Scientist: The target is RNA 2',3'-cyclic phosphodiesterase from Alphaproteobacteria: MMRLFVAIPLPEALTDRLAQMGGGLNNARWVDPDNMHLTLRFIGEVDGHRMRDIDTELNGITAPTFDMELAGLGTFGNGKKVNALWVGVDAPDQLAQLQLKVEKAIQRAGLPGEGRKFRPHVTLARFKGAPGDKLGTFLREYSLFRSGPFHVDCFQLISSLRTPKGPIYRVEAEYPLEPAIPEPVQDASA

The starting minibinder is: SKASEIYDVHMKMLEDGVTDEKLAEWERLIVELFEELGEKQLEEIAKGLFKELAENYGKMTKKQVDEALFDIWDIVLDAVPAHPLFDQ

This is the structural model for those sequences.
């Protein structure tokens, strides 16, 4: 049995930069920069037969490469009940189109569809308790944060081994996207 | 939602302290969630952590208890990505 999810990896320079934002918040456990990612689809625990079916369906996806950037900070929660800090994503329609293709591939592999709307984000920290007054100051300090654009040329099937002190992630497979190839200029003399 | 109930019990224990009754209620909710999701690995890890905490919290500082509660909560968050706890 393996716990799986599908994600877009982030450049190491970017995840190191995101990790450097730590230290301005109370009651926060920051995500290890090696574990930061943009989740396309959470799968959960499956057996090896189902994992091979998932890999087969994901290998069938064709989709273009694109650029995106991380932009804007937010939290999950309702005012006082805050459980996570995240950074948002500014991306072209190709991101949502890729996510939809991943979602359909997982369903073809025999899993139920994800019922929630796709809301691209990268989790930066999880809260161990109330973040206190520093959360507002932190959000204002980073209110204009943008990563700058980076190129997305693949997505990954990732397994999670949960330990008492956190998850250990392993890339089980990587799937390339297709770069746009300019149409050849033809000498149409006929 | 079940995830929102789990969060509420966690916060009450952070504020008011752990009791056998609160810990049992929290474990029941979490185990039921993992059974509904088919998350057997997470369920096993969480049950081990609940056993250790239930046996030892009377001998632990508040800081130690709060960290143990978070270790369990972190497993719940791994099971429910995109934070459906608040059903937005």
């Amino acid at each position: 049995m393996m716990r799986l999810f599908v994600a877009i990896p982030l450049p190491e320079a970017l995840t190191d930069r995101l990790a450097q934002m730590g230290g301005g918040l109370n009651n926060a456990r920051w995500v290890d920069p090696d574990n930061m990612h943009l989740t396309l689809r959470f799968i959960g625990e499956v057996d090896g037969h189902r994992m091979r079916d998932i890999d087969t369906e994901l290998n069938g996806i064709t989709a273009p490469t694109f650029d995106m950037e991380l932009a804007g900070l937010g939290t999950f929660g309702n005012g006082k009940k805050v459980n996570a800090l995240w950074v948002g994503v500014d991306a072209p329609d190709q991101l949502a189109q890729l996510q939809l293709k991943v979602e359909k591939a997982i369903q073809r592999a025999g899993l139920p569809g994800e019922g929630r709307k796709f809301r691209p984000h990268v989790t930066l920290a999880r809260f161990k308790g109330a973040p206190g007054d520093k959360l507002g100051t932190f959000l204002r300090e980073y209110s204009l944060f943008r990563s700058g654009p980076f190129h997305v040329d693949c997505f990954q099937l990732i397994s999670s081994l949960r330990t008492p002190k956190g998850p250990i992630y392993r890339v089980e497979a990587e799937y390339p996207l297709e770069p746009a190839i300019p149409e050849p200029v033809q000498d149409a003399s006929a | 939602s079940k995830a929102s109930e789990i969060y509420d019990v966690h916060m009450k224990m952070l504020e008011d302290g752990v009791t056998d009754e609160k810990l049992a209620e929290w474990e029941r909710l979490i185990v039921e969630l993992f059974e509904e999701l088919g998350e057997k690995q997470l369920e096993e890890i969480a049950k081990g952590l609940f056993k250790e905490l239930a046996e030892n919290y009377g001998k632990m500082t508040k800081k130690q208890v709060d960290e143990a509660l978070f270790d369990i909560w972190d497993i719940v968050l791994d099971a429910v990505p995109a934070h459906p706890l608040f059903d937005q």

Colleague: All structures and binding changes here come from a computational model, not from measurement.

Scientist: What does A79M in the binder do in the first round?

Colleague: Predicted affinity decreases sharply. A79, on helix 4, only grazes target R3 and F42, and with methionine the model cannot place the binder reliably. There may be too little room for it.

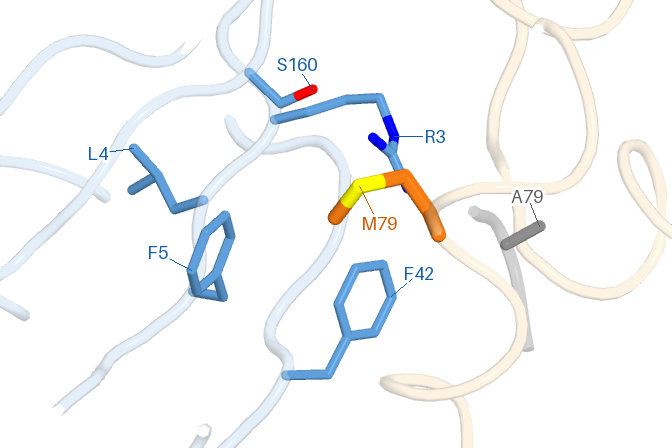
A79M overlaid on the earlier pose, with the old side chain gray, the new one orange, and target residues including R3 and F42 blue. Dashes in these pictures mark polar contacts in a single prediction; the description keeps to bonds found in a majority of the models.

Scientist: Back on the starting design, what about Q41Y/D71E?

Colleague: Binding is far less likely, by the model. Binder Q41 hydrogen-bonds with target E45 and the R162 backbone, while binder D71 forms a salt bridge with target R29. The variant has no dependable pose, and either substitution could be responsible.

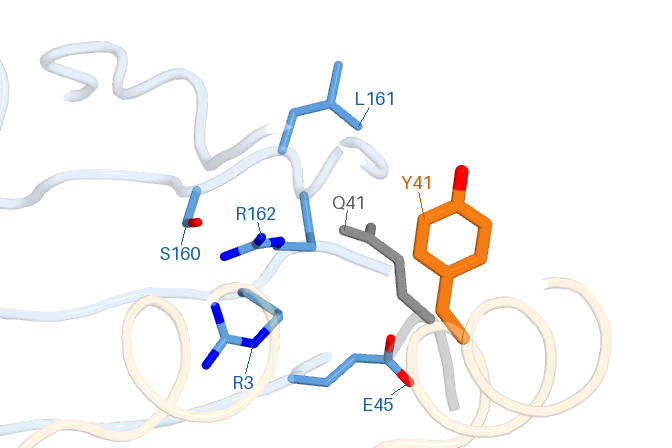
Q41Y overlaid on the earlier pose, near target E45, S160 and R162.

Scientist: And D78E?

Colleague: Predicted affinity falls steeply. Binder D78 pairs with target R126 and R162, and its backbone hydrogen-bonds to target R3. Glutamate keeps the charge but yields no convincing complex, suggesting that its extra length fits poorly in this version of the binder.

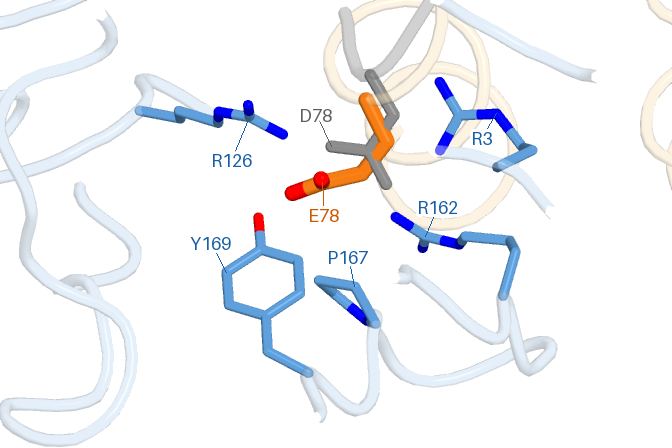
D78E overlaid on the earlier pose, near target R3, R126 and R162.

Scientist: How does F70D/D71V fare?

Colleague: The model rates it much less likely to bind. Binder F70 rests against target R29, R126, F127 and K128, beside the salt bridge from binder D71. Removing both ring and bridge plausibly explains why no clear pose emerges, though their shares cannot be separated.

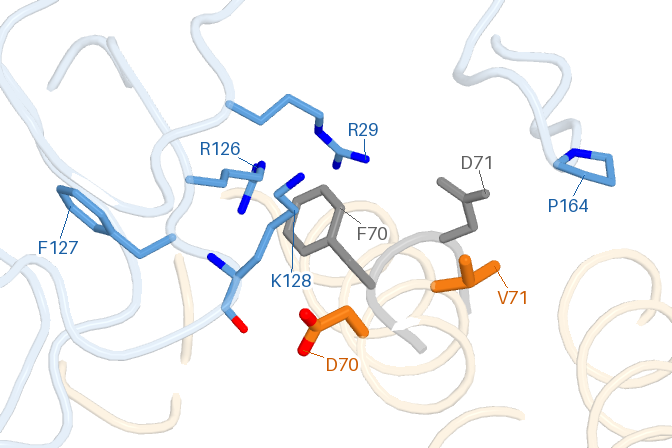
F70D/D71V with target R29, R126, F127 and K128.

Scientist: What happens with Y7Q/L42M?

Colleague: There is a large decrease in predicted affinity. Binder Y7 lies against target K81 and hydrogen-bonds to the V82 backbone, while binder L42 nestles against target R3 and R162. The variant's placement is uncertain, and neither substitution can be singled out.

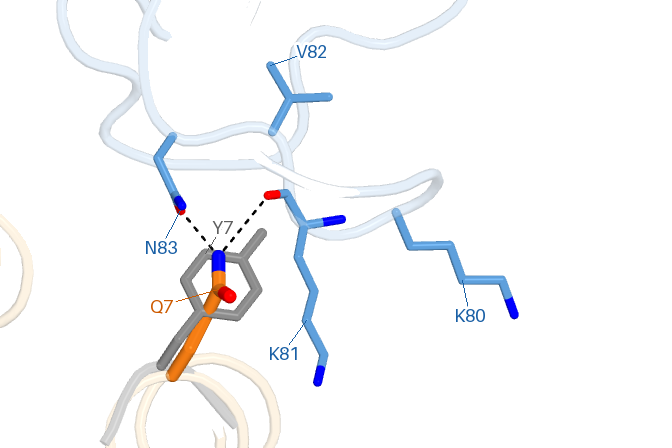
Y7Q with target K80, K81, V82 and N83.

Scientist: What about E67F?

Colleague: Predicted affinity is about unchanged, so the start remains the running best. Binder E67 forms salt bridges with target R29 and K128, whereas phenylalanine just brushes R29. New contacts elsewhere, including a hydrogen bond from binder H10 to the target K128 backbone, may compensate.

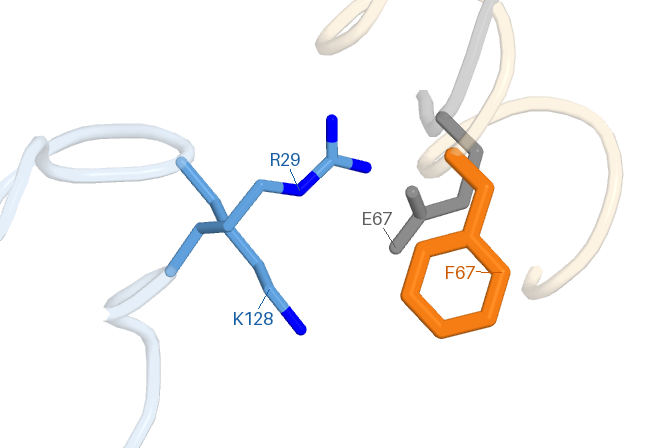
E67F with target R29 and K128.

Scientist: And Y7W/L85F?

Colleague: By the model, binding becomes far less likely. Tryptophan replaces the tyrosine that meets target K81 and V82, and phenylalanine replaces a loop leucine that scarcely reaches target N83. Added bulk could be the trouble, but there is no trustworthy pose to show it.

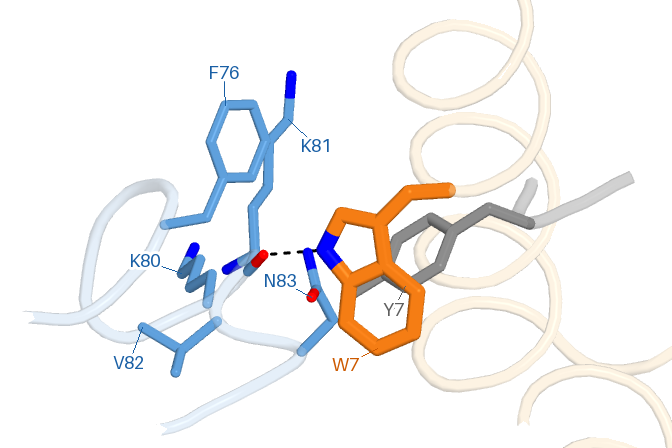
Y7W with target F76, K81, V82 and N83.

Scientist: What does P81E do?

Colleague: Predicted affinity increases greatly, making this the running best. Binder P81, late in helix 4, sits against target F42. Glutamate instead contacts target F76 and forms a salt bridge with R126, although binder F86 loses touch with target G77 and N83. Reaching this patch may help, as may removing proline's constraint on the helix.

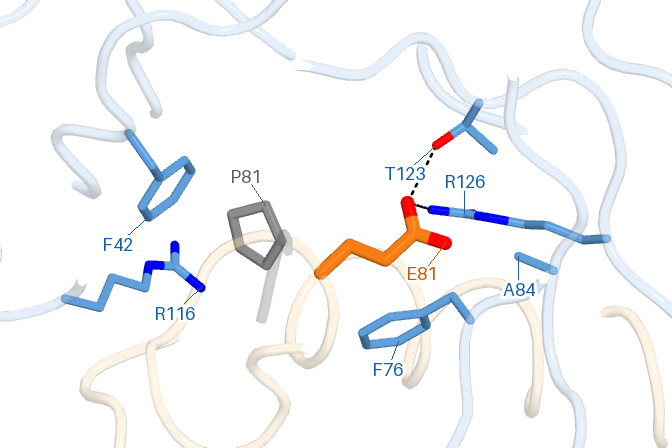
P81E with target F42, F76 and R126.

Scientist: With P81E carried forward, how does E67S/A82I compare?

Colleague: It is much less likely to bind, according to the model. Serine gives up the salt bridges to target R29 and K128 and finds no lasting replacement. Binder residue 82 still touches target F42 but loses its backbone hydrogen bond to R116. Either loss may matter, though E67F suggests those bridges are not indispensable.

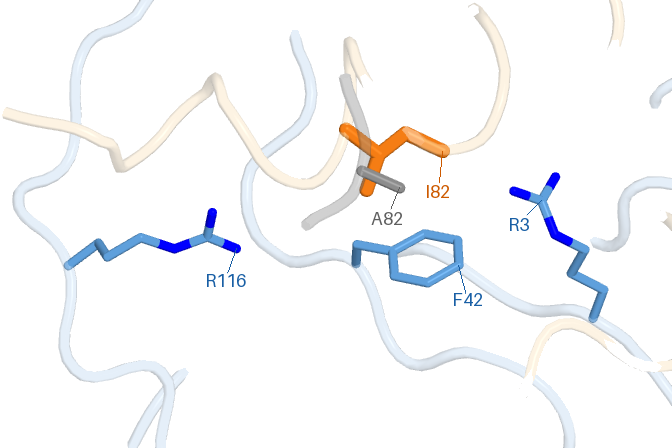
A82I with target R3, F42 and R116.

Scientist: What about E81F?

Colleague: Predicted affinity holds about level, and E81 stays. Phenylalanine loses the salt bridge but lies against target F76, A84 and R126. So the benefit over proline apparently does not require a negative charge, and nonpolar contact may serve equally well.

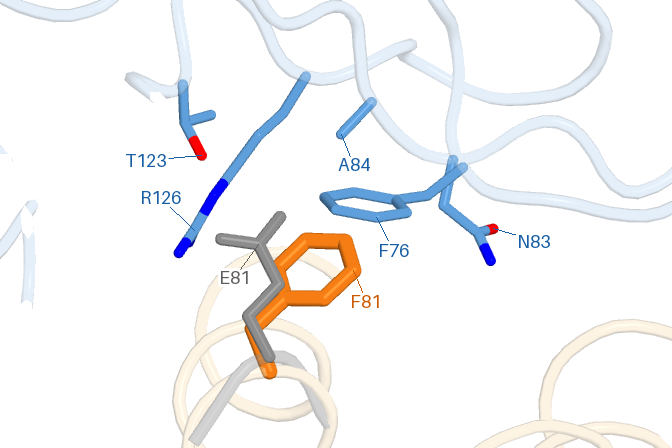
E81F with target F76, A84 and R126.

Scientist: And H10D/D78E?

Colleague: The modelled likelihood of binding hardly moves, and neither is kept. Binder residue 10 loses a marginal contact with target K128. Binder E78 keeps the bridge to target R162, trades R126 for R3, and hydrogen-bonds to S160. Perhaps D78E is tolerated now because binder E81 also pairs with target R126, but H10D clouds the comparison.

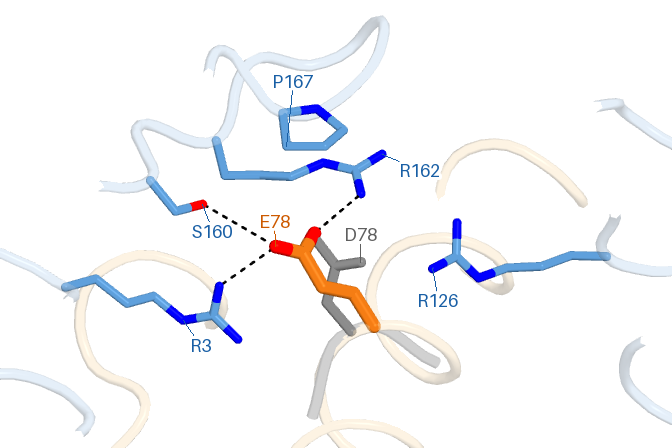
D78E with target R3, R126, S160 and R162.

Scientist: How does L14P/D74P turn out?

Colleague: Predicted affinity drops heavily. Binder L14 only skims target K128 and G129, but binder D74 forms salt bridges with target R126 and R162. The pair removes that charge and puts prolines into helices 1 and 4, probably distorting them. The model finds no reliable arrangement.

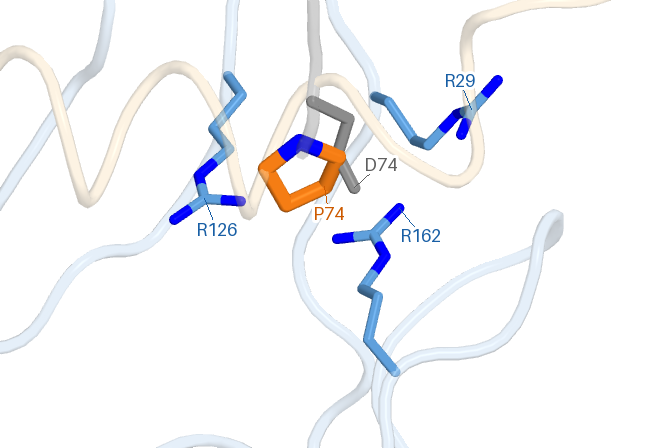
D74P overlaid on the earlier pose, near target R29, R126 and R162.

Scientist: What comes of Y7Q/I45V?

Colleague: Predicted affinity increases, and both join the running best. Binder Q7 stays against target K81 and adds a hydrogen bond to its backbone, while the smaller V45, on binder helix 3, still touches target R162 and P164. Binder M11 shifts from target G129 to K80, and binder D74 gains a backbone hydrogen bond to target R162. The added bonds may help, but neither substitution is isolated. Y7Q fared badly alongside L42M on the starting design, so context seems to matter.

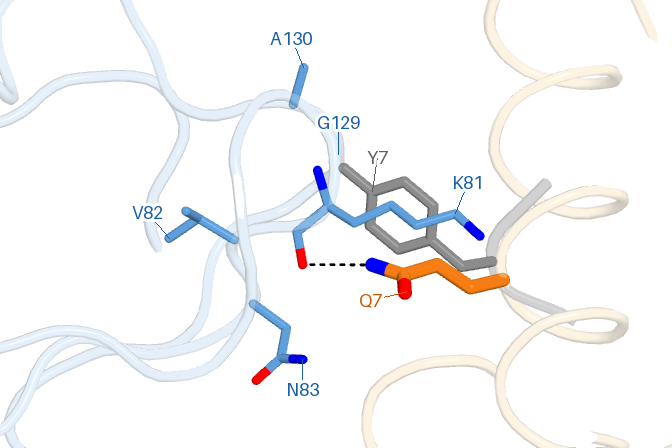
Y7Q with target K81, V82 and N83.

Scientist: From there, what does S4T/V45M do?

Colleague: The model makes binding less likely, so the pair is dropped. Threonine loses the hydrogen bond from binder S4 to target K81. Methionine adds contact with target T163, but binder D74 loses its backbone bond to target R162. The lost bonds may outweigh the gains, which include one from binder Q7 to target N83.

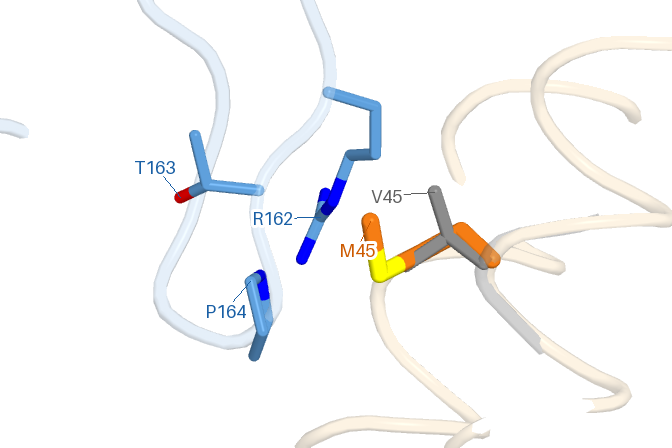
V45M with target R162, T163 and P164.

Scientist: And L77M?

Colleague: There is little change in predicted affinity, and leucine stays. Both hydrophobic side chains lean on target N83 and R126. A backbone hydrogen bond to R126 disappears, apparently at little cost.

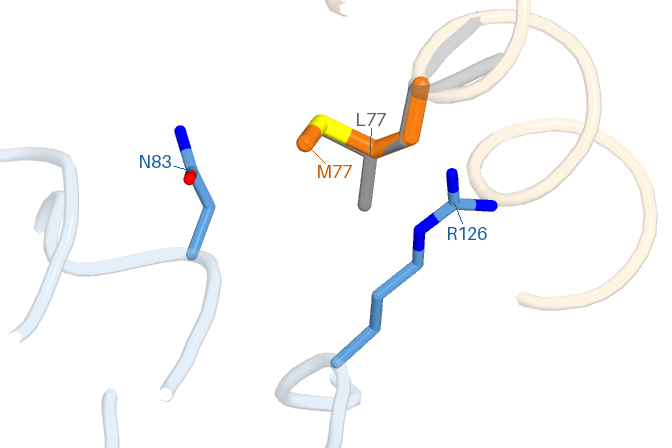
L77M with target N83 and R126.

Scientist: What about A79E/P84D?

Colleague: Predicted affinity decreases, leaving the running best in place. Binder E79 gains a salt bridge to target R3, and binder loop residue 84 still touches target R116. However, binder D74 and D78 lose their backbone hydrogen bonds to target R162 and R3, respectively. An attractive new charge pair may not repay the disturbance around it.

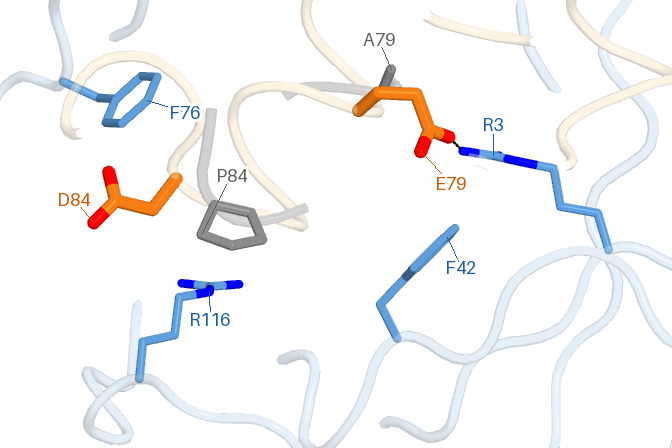
A79E/P84D with target R3, F42, F76 and R116.

Scientist: How does Q41W/E81W do?

Colleague: It is far less likely to bind, by the model. Binder Q41 hydrogen-bonds to the backbone of target S160 and R162, while binder E81 makes polar contacts with target R116, T123 and R126. With two tryptophans, no credible pose appears. Position 81 accepts phenylalanine, and both variants with an aromatic at 41 fare badly, so position 41 is suspect, though never changed alone.

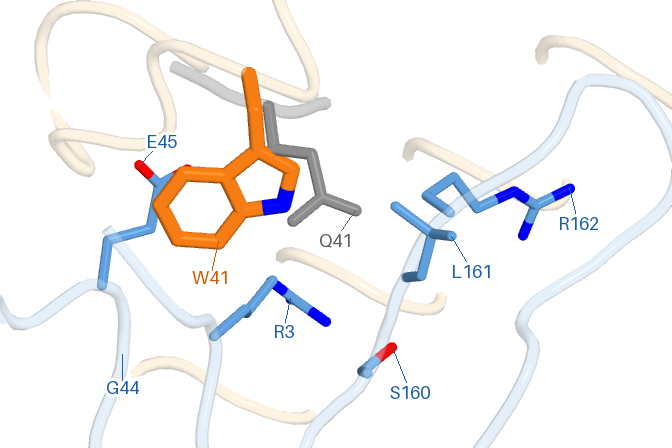
Q41W overlaid on the earlier pose, near target E45, S160, L161 and R162.

Scientist: Which design ranks best overall?

Colleague: Y7Q/I45V/P81E, with a confidently modelled interface and a predicted affinity far above the start: SKASEIQDVHMKMLEDGVTDEKLAEWERLIVELFEELGEKQLEEVAKGLFKELAENYGKMTKKQVDEALFDIWDIVLDAVEAHPLFDQ

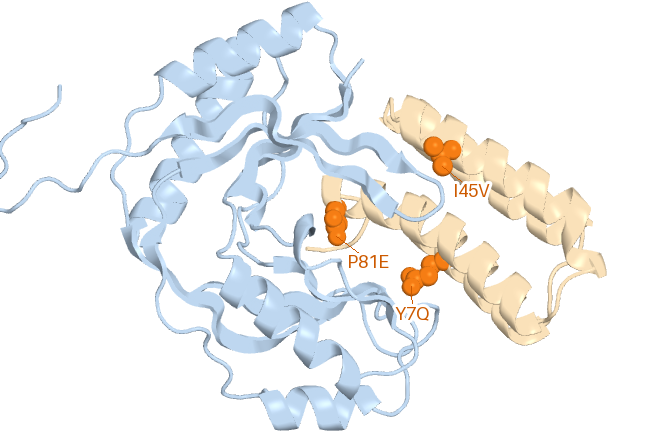
The whole final complex, with the target pale blue, the binder pale orange and the Y7Q/I45V/P81E side chains as orange spheres.

Scientist: So what does this target want from a binder?

Colleague: The predictions favor an acidic helix facing its basic surface: binder D74 and D78 against target R126 and R162, and binder E67 and D71 against target R29. The clearest single gain comes from replacing binder P81 with a side chain that reaches target R126, where glutamate and phenylalanine do about equally well.

Around those charges, they favor nonpolar support. The binder's aromatic F70 lies along target R29 and R126 through K128, leucine or methionine suits binder position 77, and binder L42, V45, L49 and I75 together cover target R162 and P164. Polar binder residues complete the interface, with Q41 bonding to the target backbone and S4, Q7 and D8 gathering around target K81.

The predictions disfavor methionine at binder position 79, and accept glutamate at 78 in only one of two settings. On the weaker evidence of paired substitutions, they also argue against prolines within the binder's helices, aromatics at 41, and removing F70 and D71 together.